# Acyl carrier protein and a nanobody: a walk through computed mutations

The target is the acyl carrier protein from Streptomyces; the sequence shown may be one domain of it.

Target sequence: MSQDTTVRAAGTGDDASSGAIVTDVMVTITGLPPEVCARPTAALANDLGVDSLQLLEIVETLQGRLGIVVADEVTARVRSVADLQDAVARLMAPAS

Starting binder, a nanobody numbered straight along the chain: EVQLVESGGGLVQAGGSLRLSCVASGITIGDSPMAWYRQPPGNERDWVATIGRENTYYADSVKGRFTVSRDNAKNTLYLQMNSLEPEDTATYYCWDRSLRIWGQGTLVTVSS

This is the structural model for those sequences.
Amino acid sequence: MSQDTTVRAAGTGDDASSGAIVTDVMVTITGLPPEVCARPTAALANDLGVDSLQLLEIVETLQGRLGIVVADEVTARVRSVADLQDAVARLMAPAS
Amino acid sequence: EVQLVESGGGLVQAGGSLRLSCVASGITIGDSPMAWYRQPPGNERDWVATIGRENTYYADSVKGRFTVSRDNAKNTLYLQMNSLEPEDTATYYCWDRSLRIWGQGTLVTVSS
Repeated sequence: MSQDTTVRAAGTGDDASSGAIVTDVMVTITGLPPEVCARPTAALANDLGVDSLQLLEIVETLQGRLGIVVADEVTARVRSVADLQDAVARLMAPAS
Repeated sequence: EVQLVESGGGLVQAGGSLRLSCVASGITIGDSPMAWYRQPPGNERDWVATIGRENTYYADSVKGRFTVSRDNAKNTLYLQMNSLEPEDTATYYCWDRSLRIWGQGTLVTVSS
């Protein structure tokens, strides 16, 4: 019901929701622990071993699940978990 | 043959310390992302720590008490465990991200 979902429109709930989906997709694709996949400072390639093919698979899965389009230049700049979380959050934000 | 072999486990009193080792053979571990996991009796395997090329990461339950390191000259990953608590009782495994292989585990028992 729309009233039940209005609690989540408090300005911070959308970021937490997209962040949880990013974590879930990363866990599904990589097999890495959720706690590590949620760690904003973690370097995807250098610390977690997420190579460019896995990153592409993560991005493609996020696009499908969230109905977003992640431009190639955005993907090319993603280096950390925070970069990925921020990119998704920006694309999920209402048009402003 | 490629193997990771953990050692250093044993029985220790609460508040005590242990250092675990994971020796790799048949491969050079280099700066490959590696991790420690643990499996408490009757429970699922839980993540403990990851060491990457740039940084090291710890589960909240062990942060400040455990330190992961590696010595590439000895091809060995270490886990220094301080201020041990009974809830740290588990079989500890090392894991290599690139090869997706596990060691056989070493049992740590922390008595109160």

Every structure and every verdict below is a prediction model's view of the interface, not a laboratory measurement.

1. The first candidate carried two mutations in the binder's CDR2 loop, G52→A and Y57→F. G52 sat near the target's N46 and D47 with hardly any contact. Y57 lay against the target's R39, A42 and D47 and hydrogen-bonded to D47. Under G52→A with Y57→F, binding to the target was predicted to be far worse, so the starting design remained the reference. The model settled on no trustworthy placement, leaving no new contacts to read. One mutation adds a methyl group and the other removes a hydroxyl; the old contacts do not explain so large a loss.

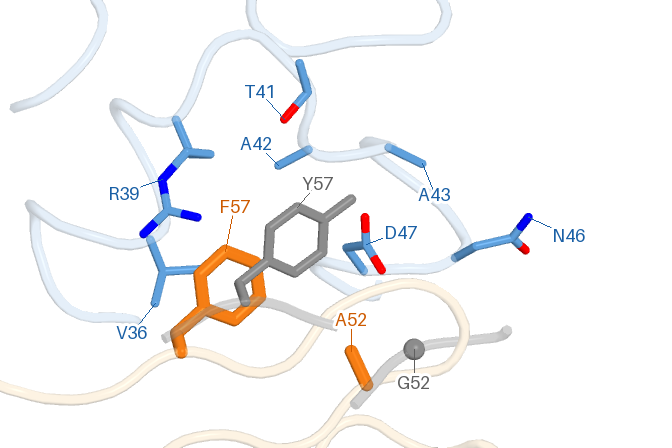
Close-up of G52→A and Y57→F, with the old side chains in gray, the new ones in orange and target residues including R39, A42, N46 and D47 in blue. These views use one predicted model apiece and draw its polar contacts as dashes; the text follows the consensus of the predictions, so the two can differ.

2. The next candidate combined P33→F in CDR1 with R53→G and Y57→L in CDR2. P33 packed against the target's D47 and L48. R53 packed on N46, and its backbone hydrogen-bonded to N46 and D47. Y57 had the contacts described above. The binder bearing these three mutations was predicted to engage the target far less tightly than the reference, which stayed in place. Again the computed interface was too uncertain to interpret. Glycine has no side chain to pack on N46, which may have contributed, but the three changes were not separated.

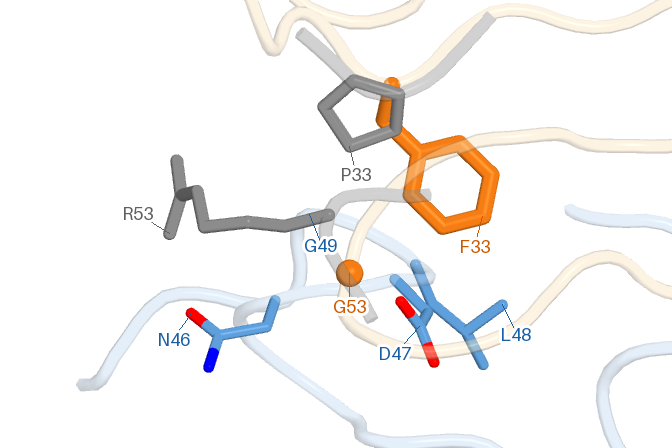
Close-up of P33→F and R53→G, laid onto the earlier design's pose, beside the target's N46, D47, L48 and G49.

3. This candidate changed N55→K in CDR2, and W95→L and R100→N in CDR3. N55 hydrogen-bonded to the target's D47 through both its backbone and its side chain. W95 packed on L32, and R100 had only slight contact with T30 and Q54. In silico, the triple variant's affinity declined sharply relative to the reference, which was kept. No reliable new contacts emerged. Leucine offers less surface than tryptophan and no aromatic ring, so weaker packing on L32 is one possible reason.

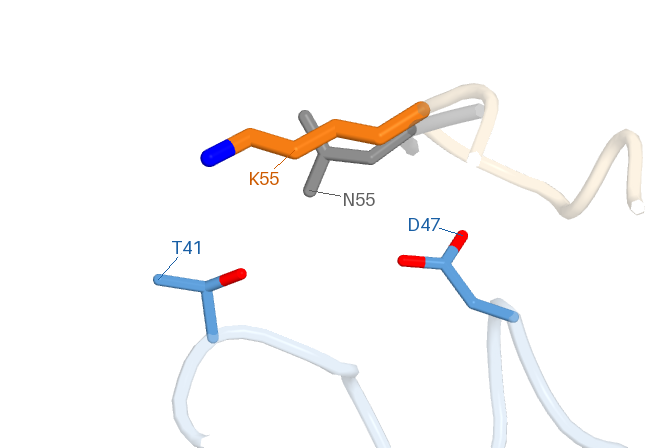
Close-up of N55→K, laid onto the earlier design's pose, beside the target's T41 and D47.

4. Two CDR2 mutations came next, E54→R and Y57→H. E54 packed on the target's N46 and hydrogen-bonded to it, while its backbone hydrogen-bonded to D47. Its negative charge also sat close to that of D47. Y57 still packed on R39, A42 and D47. The predicted outcome of E54→R with Y57→H was a large loss of binding to the target, and the reference did not change. The model gave no dependable interface. On charge alone, arginine looked suited to a place near D47, so the listed contacts do not account for the result.

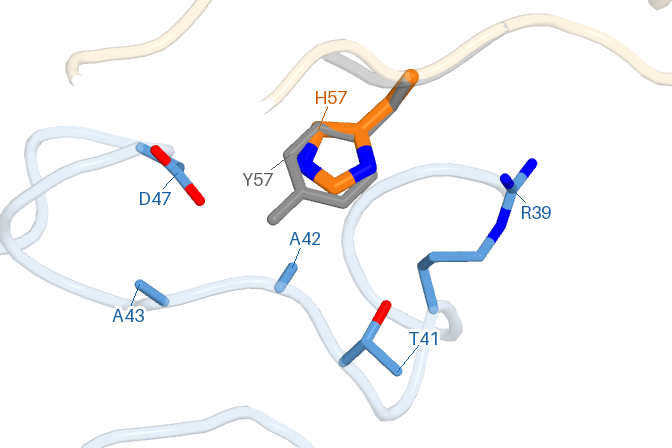
Close-up of Y57→H, laid onto the earlier design's pose, beside the target's R39, T41, A42, A43 and D47.

5. Here G52→R was paired with Y57→F, both in CDR2. G52 had made only marginal contact with the target's N46 and D47, and Y57 had packed on R39, A42 and D47 and hydrogen-bonded to D47. Under this pair, binding to the target was predicted to be far worse, and the starting design was still the reference. The new side chains could not be placed with confidence. As with G52→A, a side chain now stood where glycine had none; crowding against the target is a plausible but unproven reason.

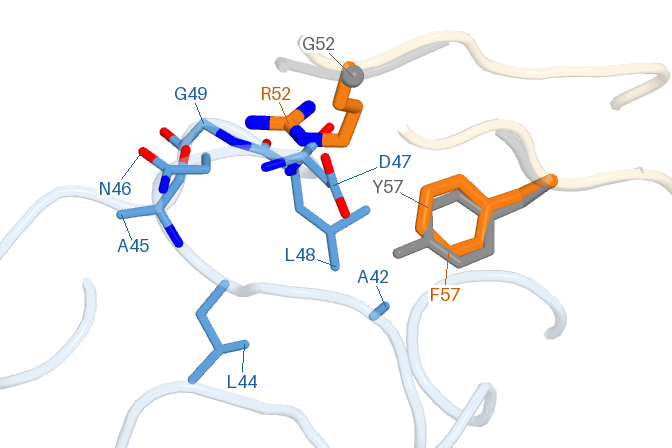
Close-up of G52→R and Y57→F, laid onto the earlier design's pose, beside target residues including A42, N46, D47 and L48.

6. The candidate here carried E54→S and Y58→K in CDR2, with R100→Y in CDR3. E54 bonded to and packed on the target's N46. Y58 hydrogen-bonded to R39 through its backbone, and R100 made slight contact with T30 and Q54. The binder bearing these mutations was predicted to engage the target far less tightly than the reference, which was retained. Its interface remained unresolved. Serine is shorter than glutamate and may not have reached N46 as well, though the other two mutations could also have mattered.

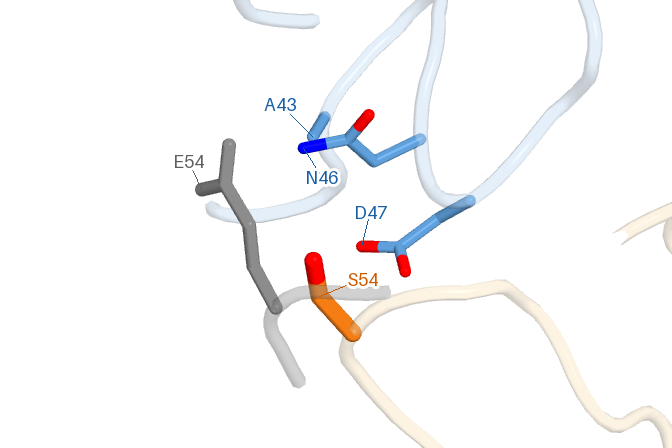
Close-up of E54→S beside the target's A43, N46 and D47.

7. Two CDR2 mutations were combined, N55→S and Y57→F. N55 hydrogen-bonded to the target's D47 through backbone and side chain, and Y57 packed on R39, A42 and D47 with a hydrogen bond to D47. In silico, the double variant's affinity improved over the reference, so S55 and F57 were carried forward. S55 kept both kinds of hydrogen bond to D47. F57 kept all the packing but lost the hydrogen bond. The likely lesson is that the aromatic ring at 57 can serve without its hydroxyl, at least alongside S55.

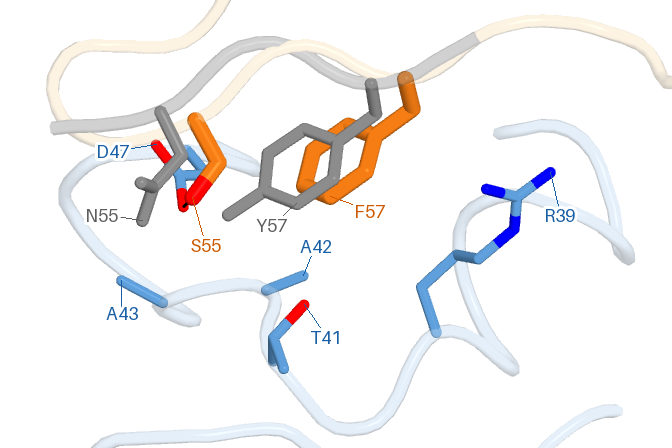
Close-up of N55→S and Y57→F beside the target's R39, T41, A42, A43 and D47.

8. Built on that new reference, this candidate carried G52→V, R53→Y and S55→G in CDR2. G52 remained at the edge of contact with the target's N46 and D47. R53 packed on N46 and hydrogen-bonded to it through backbone and side chain, with a further backbone bond to D47. S55 hydrogen-bonded to D47. The predicted outcome of the three mutations was a large loss of binding to the target, and the reference stood. No contacts could be assigned with confidence. Glycine at 55 has no side chain to bond with D47, which may be part of the cause.

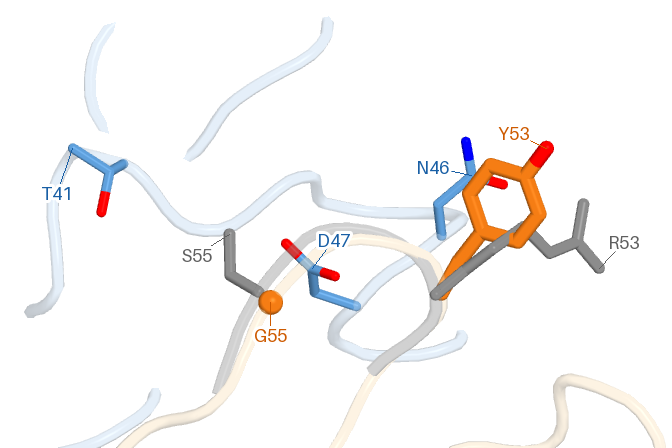
Close-up of R53→Y and S55→G, laid onto the earlier design's pose, beside the target's T41, N46 and D47.

9. G52→W in CDR2 was joined by R97→Y in CDR3. G52 had little contact to lose. R97 packed on the target's G49, and its side chain hydrogen-bonded to the backbone of L48 and to Q54. Under G52→W with R97→Y, binding to the target was predicted to be far worse, and the reference was unchanged. The model offered no firm pose. Tyrosine lacks arginine's positive charge and may be a poor stand-in at 97, but the bulky tryptophan at 52 is an equally open suspect.

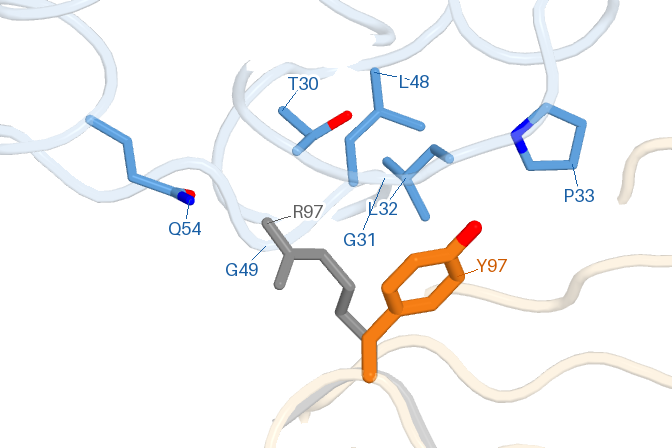
Close-up of R97→Y, laid onto the earlier design's pose, beside target residues including L32, L48, G49 and Q54.

10. The same two positions changed again, this time as G52→D and R97→K. G52 lay near the target's N46 and D47, and R97 held G49, the backbone of L48 and Q54. The binder bearing both mutations was predicted to engage the target far less tightly than the reference, which was kept. Its contacts could not be determined. Lysine preserves the positive charge at 97, whereas aspartate brings a negative charge near the target's D47; repulsion there is a reasonable guess.

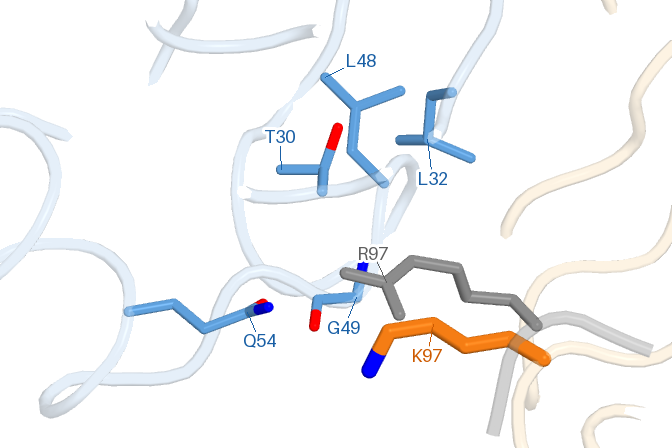
Close-up of R97→K, laid onto the earlier design's pose, beside the target's T30, L32, L48, G49 and Q54.

11. P33→L in CDR1 was tried with R97→K in CDR3. P33 packed on the target's D47 and L48, and R97 made the contacts just described. In silico, the double variant's affinity declined sharply relative to the reference, which held its place. No clear interface was returned. Leucine is hydrophobic like proline but bulkier, so crowding beside D47 and L48 is possible. The pair cannot show whether position 33 or 97 was responsible.

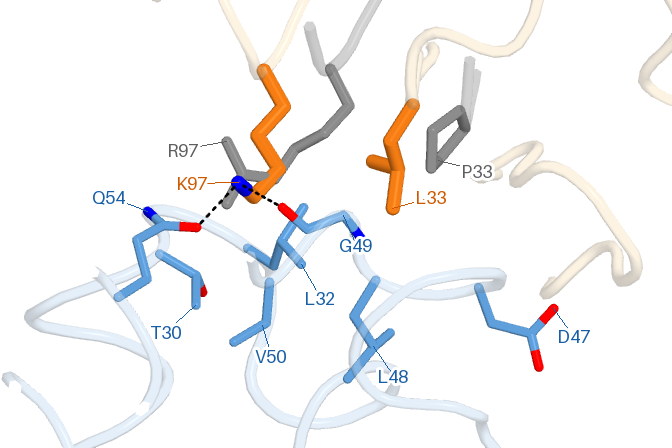
Close-up of P33→L and R97→K beside target residues including L32, D47, L48, G49 and Q54.

12. This candidate carried F57→P and Y58→L in CDR2, plus R100→Y in CDR3. F57 packed on the target's R39, A42 and D47. Y58 gave a backbone hydrogen bond to R39, and R100 touched T30 and Q54 only lightly. The predicted outcome of the three mutations was a large loss of binding to the target, and the reference did not move. The modelled contacts were not dependable. Proline has no aromatic ring to replace the packing of F57, which is a likely contributor.

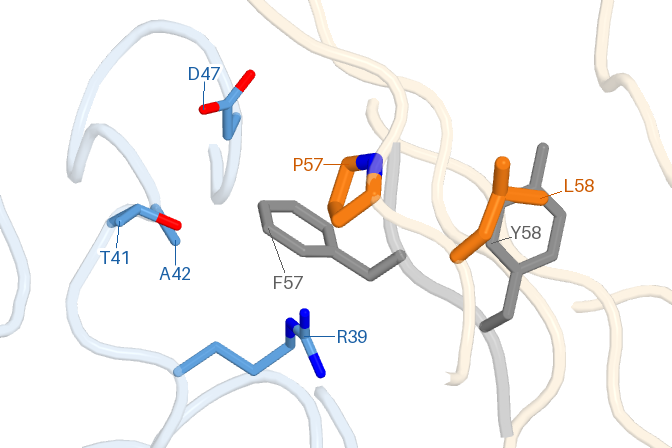
Close-up of F57→P and Y58→L beside the target's R39, T41, A42 and D47.

13. G52→N in CDR2 was combined with R97→H in CDR3. G52 was again only marginally in contact with the target's N46 and D47, while R97 engaged L48, G49 and Q54. Under G52→N with R97→H, binding to the target was predicted to be far worse, and the reference remained. The model could not fix the interface. Histidine is shorter than arginine and may reach these partners less well, although asparagine at 52 was not ruled out as the cause.

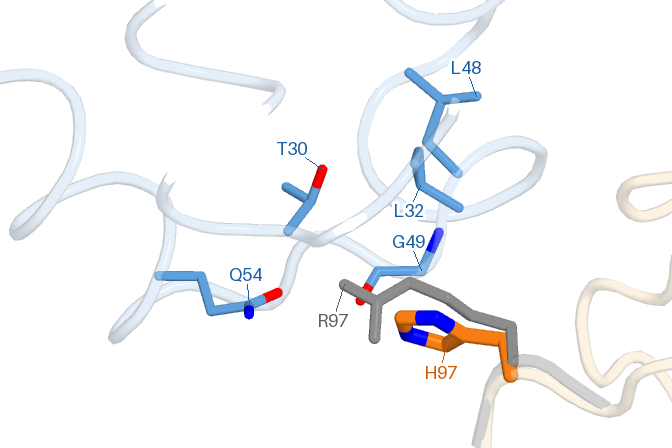
Close-up of R97→H, laid onto the earlier design's pose, beside the target's T30, L32, L48, G49 and Q54.

14. P33→W in CDR1 was paired with Y58→L in CDR2. P33 packed on the target's D47 and L48, and Y58 hydrogen-bonded to R39 through its backbone. The binder bearing P33→W and Y58→L was predicted to engage the target far less tightly than the reference, which was retained. No new contacts could be trusted. Tryptophan is much larger than proline and may have been too big for the space beside D47 and L48.

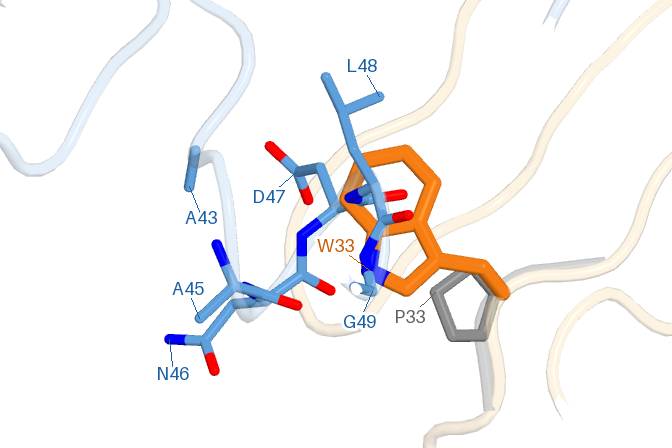
Close-up of P33→W, laid onto the earlier design's pose, beside target residues including N46, D47, L48 and G49.

15. Neighbouring CDR2 mutations E54→L and S55→R came together here. In the reference, E54 packed on the target's A43 and N46, hydrogen-bonded to N46 and gave a backbone bond to D47. S55 hydrogen-bonded to D47 through backbone and side chain. In silico, the double variant's affinity declined sharply relative to the reference, which stayed as it was. Its pose was too uncertain to read. Leucine's side chain cannot form the hydrogen bond that E54 made to N46, a possible reason for part of the loss.

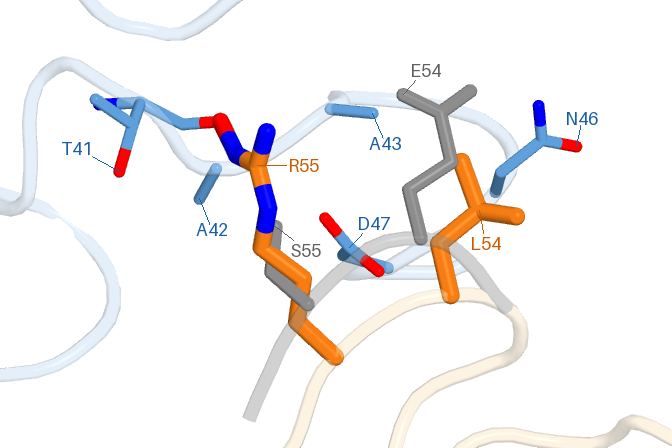
Close-up of E54→L and S55→R beside the target's T41, A42, A43, N46 and D47.

16. Three loops changed at once: P33→V in CDR1, R53→I in CDR2 and R97→K in CDR3. P33 packed on the target's D47 and L48. R53 packed on N46 and bonded to N46 and D47, and R97 held L48, G49 and Q54. The predicted outcome of the three mutations was a gain in binding to the target, so V33, I53 and K97 joined the reference. V33 kept its predecessor's packing. I53 kept the packing and backbone bonds but lost the side-chain bond to N46. K97 packed on T30, L32, L48 and G49, and hydrogen-bonded to the backbone of G49 and to Q54. Elsewhere, T50 and F57 gained packing on V36, and R100 gained a hydrogen bond to the backbone of I29. Y37 lost its packing on P33, and Y58 its bond to R39. The added nonpolar packing may explain the gain, but no single mutation can claim it.

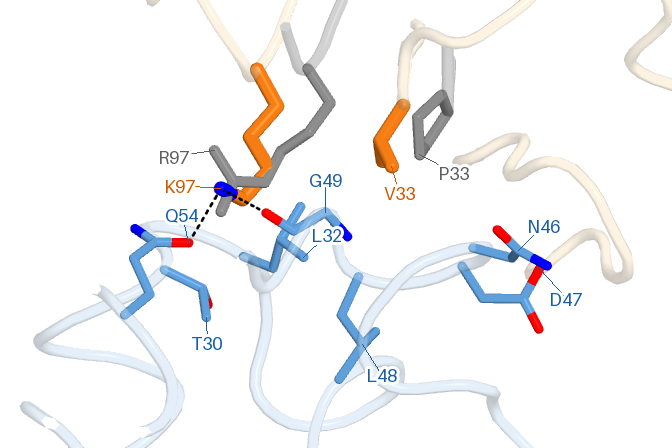
Close-up of P33→V and R97→K beside target residues including L32, D47, L48, G49 and Q54.

17. I29→V in CDR1 was combined with S55→E in CDR2. The binder's I29 had no lasting contact with the target, while S55 hydrogen-bonded to D47. Under I29→V with S55→E, binding to the target was predicted to be better, and V29 and E55 were carried forward. V29 still made no lasting contact. E55 formed a salt bridge with R39, hydrogen-bonded to T41 and kept the backbone bond to D47, although its negative charge lay near that of D47. V33 and K97 lost their packing on L48. The attraction between E55 and R39 is the likeliest reason for the gain, though the two mutations were not tested apart.

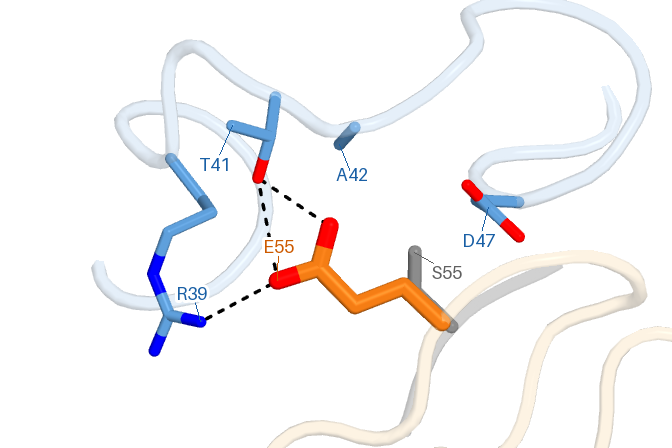
Close-up of S55→E beside the target's R39, T41, A42 and D47.

18. Two side chains were cut back to glycine, T50→G in CDR2 and K97→G in CDR3. T50 packed on the target's V36. K97 packed on T30 and L32 and hydrogen-bonded to the backbone of G49 and to Q54. The binder bearing T50→G and K97→G was predicted to engage the target far less tightly than the reference, which was kept. Neither glycine held a lasting contact, and the whole binder shifted. V33 gained packing on N46 and G49, and W47 exchanged E35 for L32, but E54 lost its side-chain hold on N46. The missing side chains probably removed important anchors, without showing which mattered more.

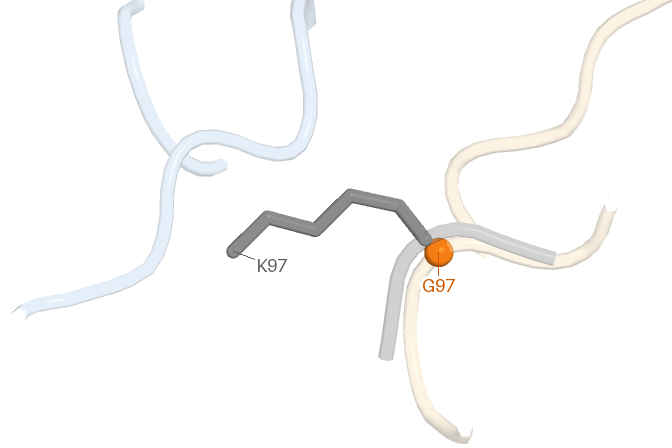
Close-up of K97→G, with the old binder laid onto the new pose and no target residue close enough to be drawn.

19. The last candidate carried E54→M and E55→R in CDR2. E54 packed on and hydrogen-bonded to the target's N46, with a backbone bond to D47. E55 held R39 and T41, with its own backbone bond to D47. In silico, the double variant's affinity declined sharply relative to the reference, which was unchanged. M54 still packed on N46 and gained backbone bonding with it, but lost the bond to D47. R55 formed a salt bridge with D47 and hydrogen-bonded to the backbone of T41, yet its positive charge sat close to R39. F57, W95 and R100 picked up contacts with L48, G31 and the backbone of T28, while V33 lost D47 and I53 lost N46. Repulsion between R55 and R39 is a plausible part of the cause.

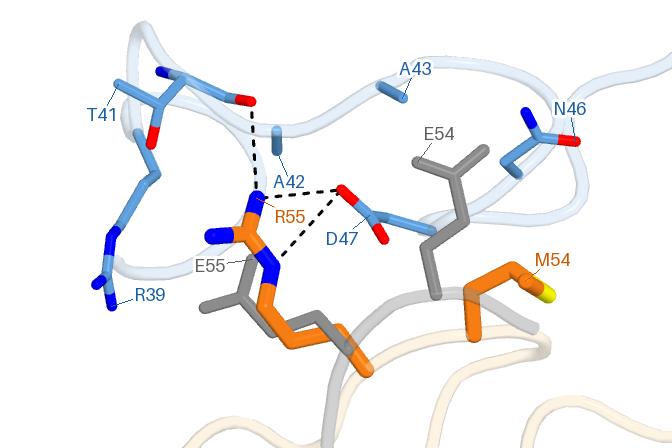
Close-up of E54→M and E55→R beside target residues including R39, T41, N46 and D47.

The best design overall was the candidate from paragraph 17, carrying V29, V33, I53, E55, F57 and K97. It was predicted to bind far better than the starting design, with a confidently modelled interface.

Final binder sequence: EVQLVESGGGLVQAGGSLRLSCVASGITVGDSVMAWYRQPPGNERDWVATIGIEETFYADSVKGRFTVSRDNAKNTLYLQMNSLEPEDTATYYCWDKSLRIWGQGTLVTVSS

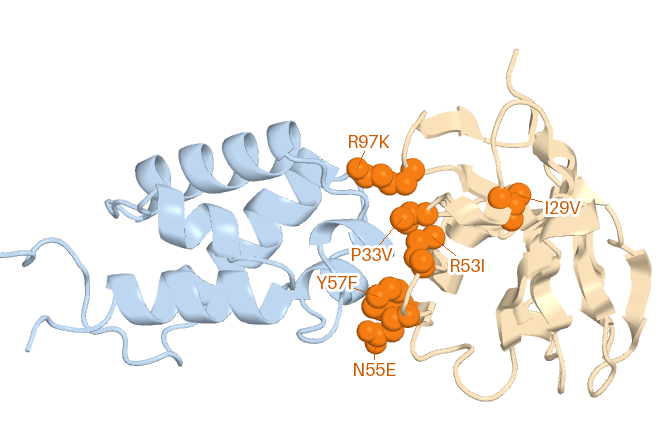
The whole final complex, with the target in pale blue, the binder in pale orange and the side chains that differ from the start as orange spheres.

What this target wants from a binder, as far as these predictions go, is a CDR2 loop laid along R39 to D47 and a CDR3 loop reaching T30, L32, G49 and Q54. The predictions favor a negatively charged, hydrogen-bonding side chain at 55, where glutamate meets R39 and T41. Serine also served there, while candidates with lysine, arginine or glycine all fell short. At 57 they favor a flat aromatic ring; leucine, histidine and proline appeared only in losing candidates.

At 97, a long, positively charged side chain looks best. Lysine lost in two combinations and won in a third, so its partners matter. At 33, compact proline and valine were accepted, whereas candidates with leucine, phenylalanine or tryptophan lost. Isoleucine suited 53, where it packs on N46 while the backbone bonds to N46 and D47. Glutamate at 54 and threonine at 50 are best left alone, as is W95, which packs on L32.

The predictions also advise against replacing G52: six different residues there all came with large losses, though never alone. Changes at 58 and 100 likewise appeared only in losing combinations, so their own effects remain unsettled. Above all, avoid placing positive charge beside R39, and avoid trimming the side chains that anchor CDR2 and CDR3.